# Reviewing a nanobody against the ribonuclease P protein

This site on the ribonuclease P protein component of Oenococcus oeni poses a mixed chemical problem. Its mostly helical surface sets hydrophobic side chains among charged and amide groups, so a binder must cover the former while leaving the latter water or polar partners.

All structures and binding outcomes here are computational estimates, and none has been measured.

Target sequence: MGTKKPFRIKKTSDFQRVFAKHKSFANRYFVVYSDTQPKEVDVSHWRIGLSVSKKIGKAHERVWVKRRISESFNNISLFIPNNLDIVIVARPLVKGQKQKIIQDQLMHVLDLAGILNGKEKN

Starting nanobody: QVQLVETGGGLVQPGGSLRLSCAASGFTVDYGFSGWARQVPGKGLEWVSYILYDGYTRYQSSVKGRFTISRDNAKSTVYLQMNSLKPEDTAVYYCARLGEDSSSSSGGSGRLYWGQGTQVTVSS

Numbering is sequential along each chain and follows no antibody scheme. Every swap is in the binder.

## L98F, E100Q, S106Y

The predicted call on this mutant is enhanced binding, and it becomes the working design. In CDR3, Leu98 rests against target Lys100 and Gln103, while the larger Phe98 also reaches Gln99, plausibly covering more of these long side chains. Binder Gln100 grazes target Gln99, and Tyr106 gives up a backbone hydrogen bond to target Arg68. The credit cannot be divided among the swaps.

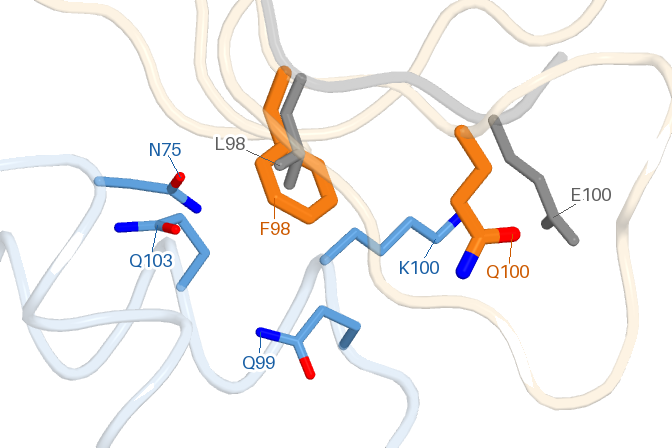
L98F and E100Q, with old side chains gray and new ones orange, beside target Gln99, Lys100 and Gln103 in blue. These views use one predicted model apiece and draw its polar contacts as dashes; a bond that most other predictions lack is treated as absent in the text.

## Q100P, G107Y, S109G, R111G

The computed consequence for complex formation is a large loss. The replaced CDR3 residues at most brush target Arg68, Glu71, Asn75 and Gln99. No reliable pose emerges, though changing proline and glycine content may reshape the loop.

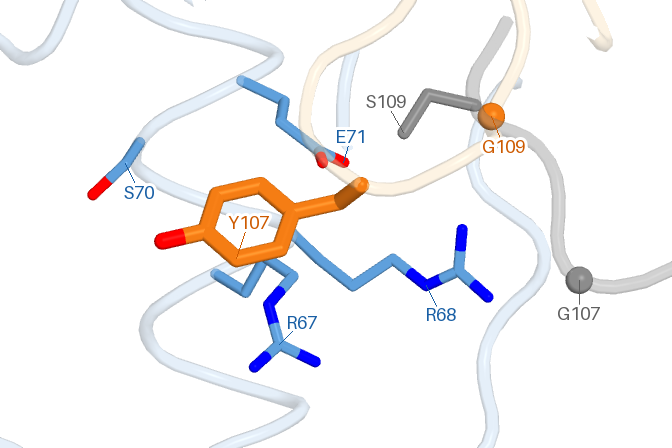
G107Y and S109G laid onto the earlier pose, near target Arg68 and Glu71.

## G32P, S102P, S109N

Relative to the working design, this mutant is predicted to be a far poorer binder. Asn109 gains a hydrogen bond to target Arg68, and position 102 stays off the interface. In CDR1, Pro32 loses glycine's light contact with target Lys100 and Asp104, and neighbouring Phe33 loses its backbone hydrogen bond to that aspartate. Proline may distort this stretch.

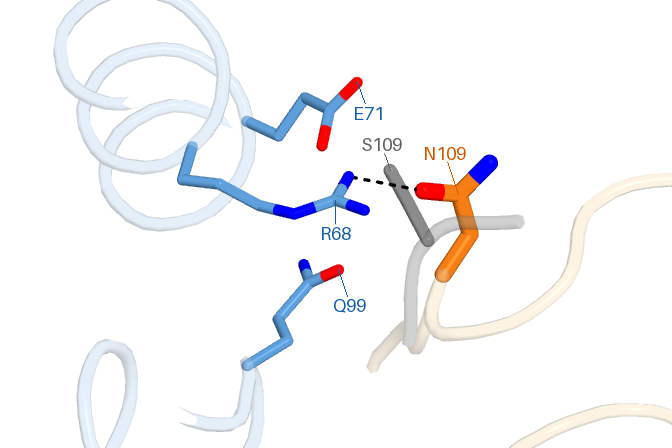
S109N near target Arg68, Glu71 and Gln99.

## V29S, S103K, S105N, R111K

The models point to a probable gain in affinity, and these swaps carry forward. Lys111 only skims target Asn75, as arginine does, and the other positions make no lasting contact. Hydrogen bonds appear elsewhere, from binder Tyr53 to target Lys100 and from the binder's Gly110 backbone to target Gln99, so the benefit may be indirect.

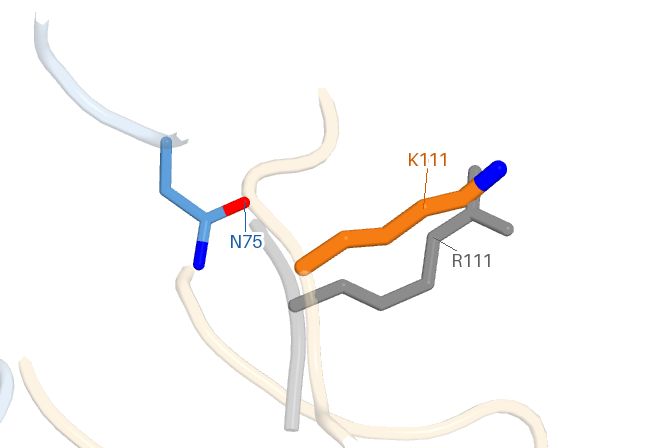
R111K beside target Asn75.

## G32N, Y50F, F98Q

The expected effect is much weaker binding, with no dependable pose. In CDR2, Tyr50 lies against target Met107 and hydrogen-bonds to target Asp111, and phenylalanine lacks the hydroxyl for such a bond. The mutant also removes the Phe98 ring and the flexibility of Gly32, so several causes are possible.

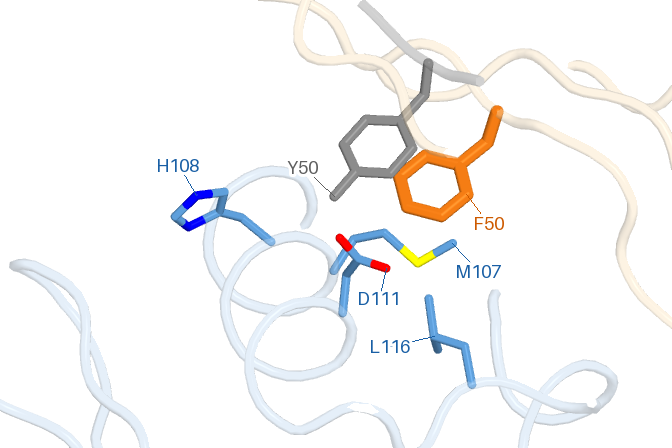
Y50F near target Met107, His108 and Asp111.

## F98L, S102P, K103S, K111R

Against the working design, modelled binding is judged far worse. Leu98 no longer reaches target Gln99, while the other swapped positions remain peripheral. Binder Leu45 picks up target Leu78, but Trp47 leaves target Met107, and Phe33 loses target Gln103 and its backbone bond to Asp104. Changes in CDR3 seem to spread across the interface.

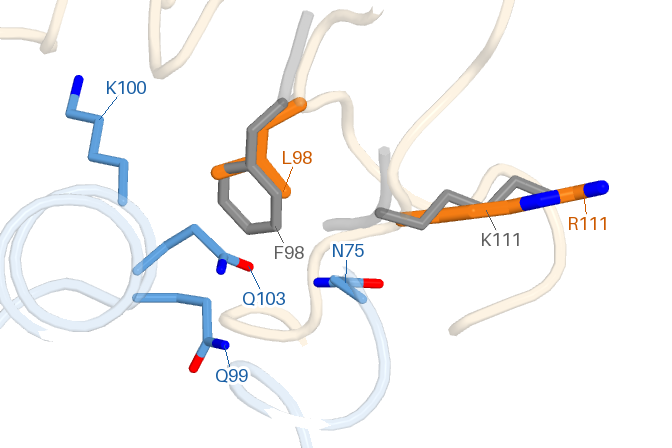
F98L and K111R with target Asn75, Gln99, Lys100 and Gln103.

## F33I, Y50H, G108D

The prediction here is sharply reduced binding. Phe33 spans target Gln103, Asp104 and Met107, and Tyr50 shares that methionine. Smaller replacements may cover it poorly, while Asp108 adds charge where glycine grazes target Gln99. Without a trustworthy pose, this remains inference.

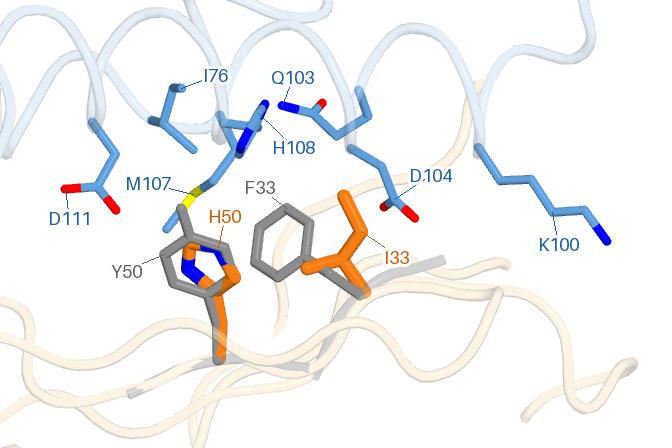
F33I and Y50H laid onto the earlier pose, near target Asp104, Met107 and Asp111.

## G32D, Y56F, G110L

For complex formation, these swaps bring a large predicted loss. Asp32 forms a salt bridge with target Lys100, and Leu110 trades a backbone bond for packing against target Gln99 and Lys100. However, Phe56 retains little of tyrosine's contact with target His108, binder Ser29 replaces Tyr53 in hydrogen-bonding to the lysine, and Phe33 again loses target Gln103 and its bond to Asp104. A new charge pair apparently cannot offset the disruption.

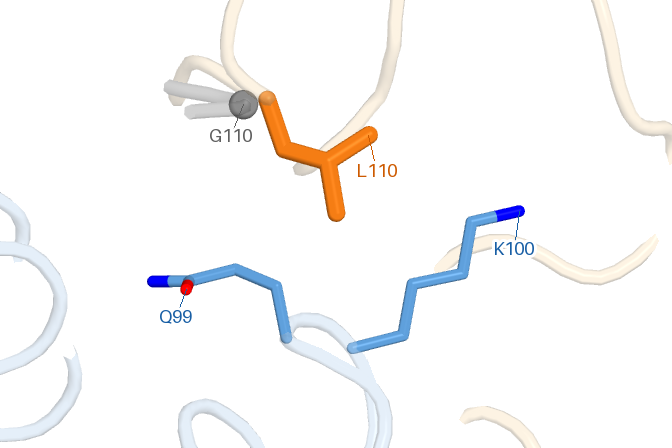
G110L beside target Gln99 and Lys100.

## Y53G, Y56D, F98I, G108N

Compared with the working design, this is a much poorer binder in the models. Gly53 keeps the backbone bond to target Asp104 but loses Lys100, Asp56 scarcely meets target His108, and Ile98 holds only target Gln103. Binder Asn108 adds little. The pose shifts and Phe33 loosens, possibly because so much aromatic surface goes at once.

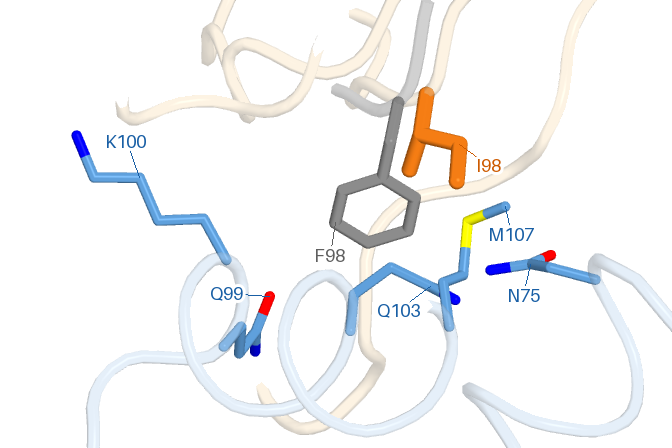
F98I near target Gln99, Lys100 and Gln103.

## F98Y, Q100H, L112Q

The computed reading is a probable large loss in affinity. Tyr98 keeps phenylalanine's partners, His100 drifts from target Gln99, and Gln112 stays on target Asn75 while adding a hydrogen bond to Gln103. Elsewhere, Trp47 leaves target Met107, and the bonds from Tyr53 and Gly110 to target Lys100 and Gln99 disappear. The added polar groups may fit poorly, though their own contacts do not explain the loss.

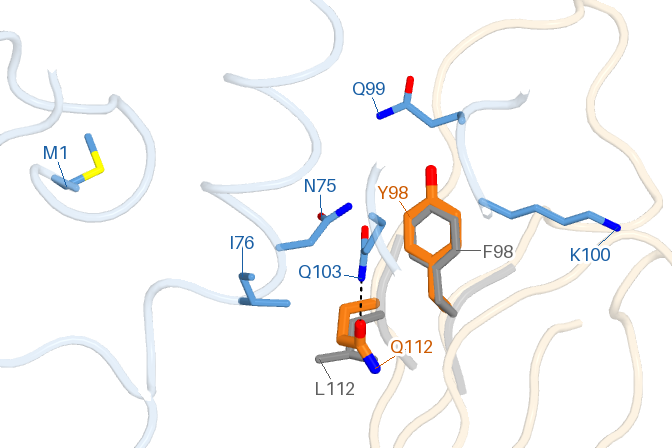
F98Y and L112Q with target Asn75, Gln99, Lys100 and Gln103.

## F33R, F98L, G108Q, S109T

Binding is expected to get much weaker, and the complex cannot be modelled with confidence. Arg33 puts a charge where a ring covers target Met107, a likely mismatch. Position 98 also shrinks, Gly108 gains bulk, and Thr109 may disturb serine's hydrogen bonds to target Arg68 and Glu71.

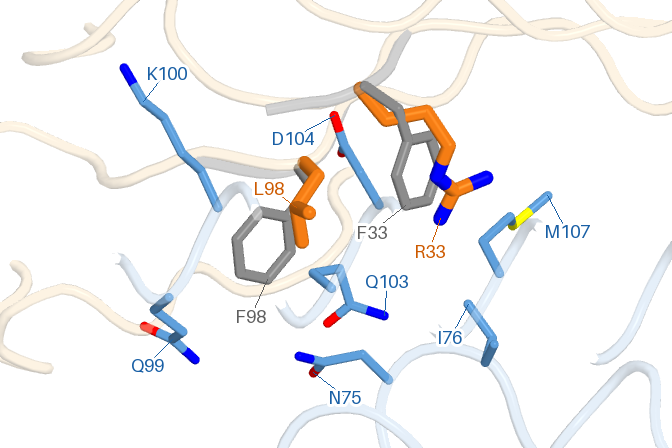
F33R and F98L laid onto the earlier pose, near target Lys100, Gln103 and Met107.

## F98L, N105S, Y106S, K111R

This mutant's predicted binding is judged far worse than the working design's. Leu98 keeps only target Gln103, while the other reversions change no contacts of their own. Binder Phe33 and Gly110 lose their backbone bonds to the target, and gains such as a salt bridge from Glu46 to target Lys119 appear not to compensate.

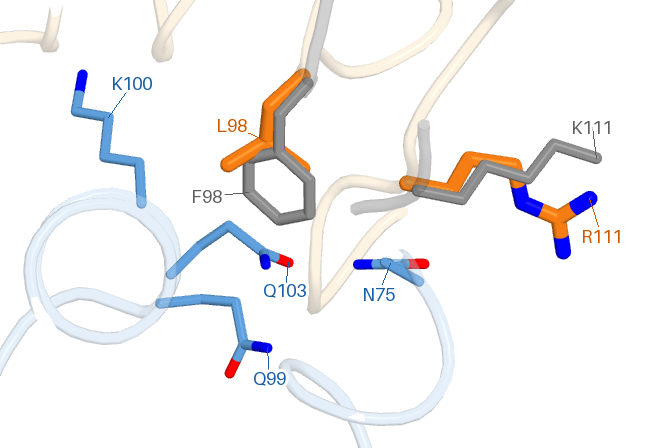
F98L and K111R near target Asn75, Gln99, Lys100 and Gln103.

## D30Y, Y50Q, Y56E, S109N

The predicted call is greatly reduced binding, with no settled pose. Tyr30 cannot reproduce aspartate's salt bridge to target Lys100, and CDR2 loses the rings lying against target Met107, His108 and Asp111. Either could matter, as could replacing the hydrogen-bonding Ser109.

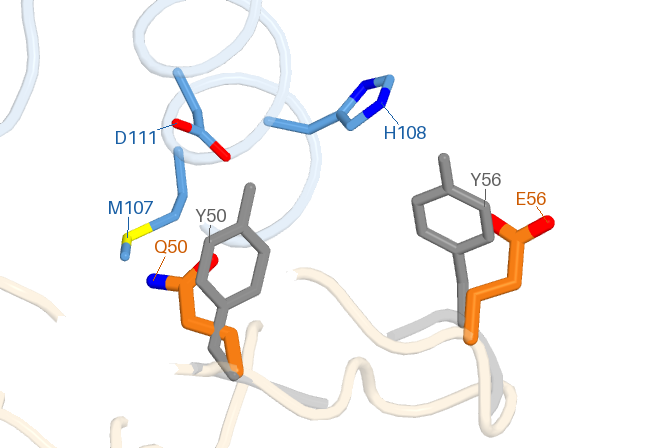
Y50Q and Y56E laid onto the earlier pose, near target Met107, His108 and Asp111.

## S29V, S34A, Q100E, K111R

The modelled consequence for the complex is a large loss. These positions have little or no target contact before or after. Binder Phe33 slips off target Gln103 and Ser109 loses its bond to target Glu71, but the contacts hardly explain so large an effect.

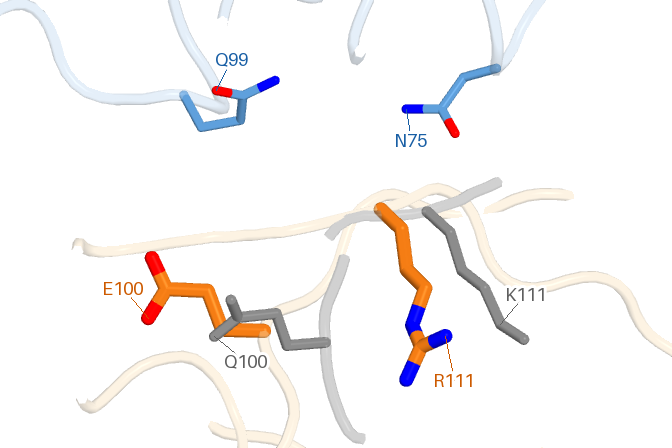
Q100E and K111R beside target Asn75 and Gln99.

## Y53E, G110Y, L112V

Relative to the working design, these swaps make a better predicted binder, and they are kept. Glu53 leaves target Lys100 for Ile101 while preserving the backbone bond to Asp104. Tyr110 exchanges glycine's backbone bond for packing against target Gln99 and Lys100, perhaps replacing the cover that Tyr53 gives the lysine. Leucine reaches the same residues in a losing mutant, so that contact alone guarantees nothing. Val112 stays on target Asn75, and Ser109 loses its bond to target Glu71.

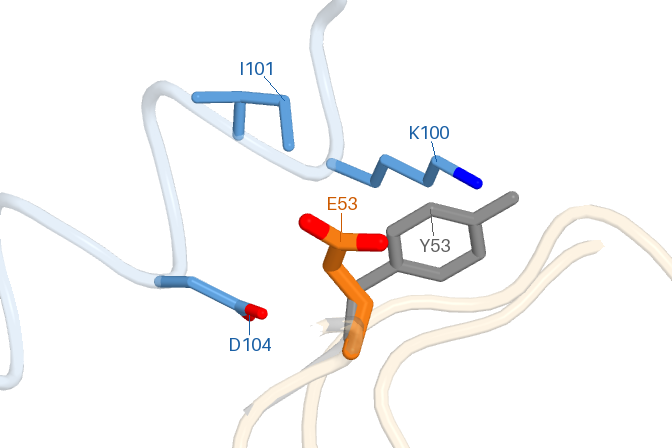
Y53E near target Lys100, Ile101 and Asp104.

## What this target wants from a binder

The best design overall carries V29S, Y53E, L98F, E100Q, S103K, S105N, S106Y, G110Y, R111K and L112V. It has a confidently modelled interface and is predicted to bind far better than the start.

Final sequence: QVQLVETGGGLVQPGGSLRLSCAASGFTSDYGFSGWARQVPGKGLEWVSYILEDGYTRYQSSVKGRFTISRDNAKSTVYLQMNSLKPEDTAVYYCARFGQDSKSNYGGSYKVYWGQGTQVTVSS

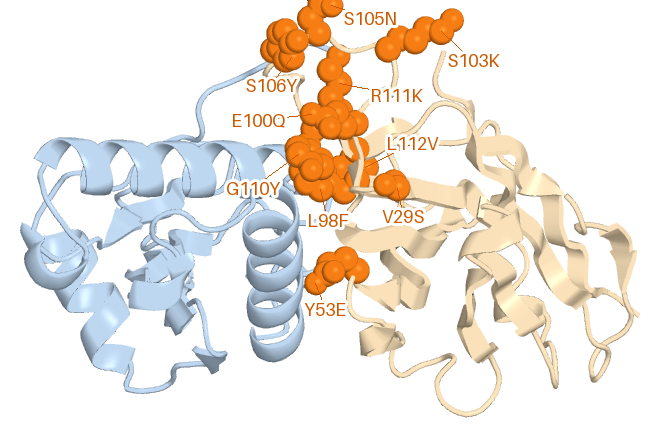
The final complex, with the target pale blue, the binder pale orange and side chains that differ from the start as orange spheres.

The predictions favor aromatic cover with polar anchors. Binder Phe33, Trp47 and Tyr50 surround target Met107, Tyr56 meets target His108, and Phe98 and Tyr110 cover target Gln99 and Lys100. Hydrophobic framework residues Ala37, Leu45, Trp47 and Trp114 enclose target Phe79. Binder Asp30 and Arg58 supply opposite charges for target Lys100 and Asp111, while the backbones at binder positions 33 and 53 hydrogen-bond to target Asp104.

The predictions disfavor mutants that replace binder Gly32, Phe33, Tyr50, Tyr56 or Phe98, put proline in CDR3, or restore Arg111, although none of these swaps is tested alone. An added salt bridge or hydrogen bond is a poor guide by itself, especially when the binder's Phe33 backbone lets go of target Asp104.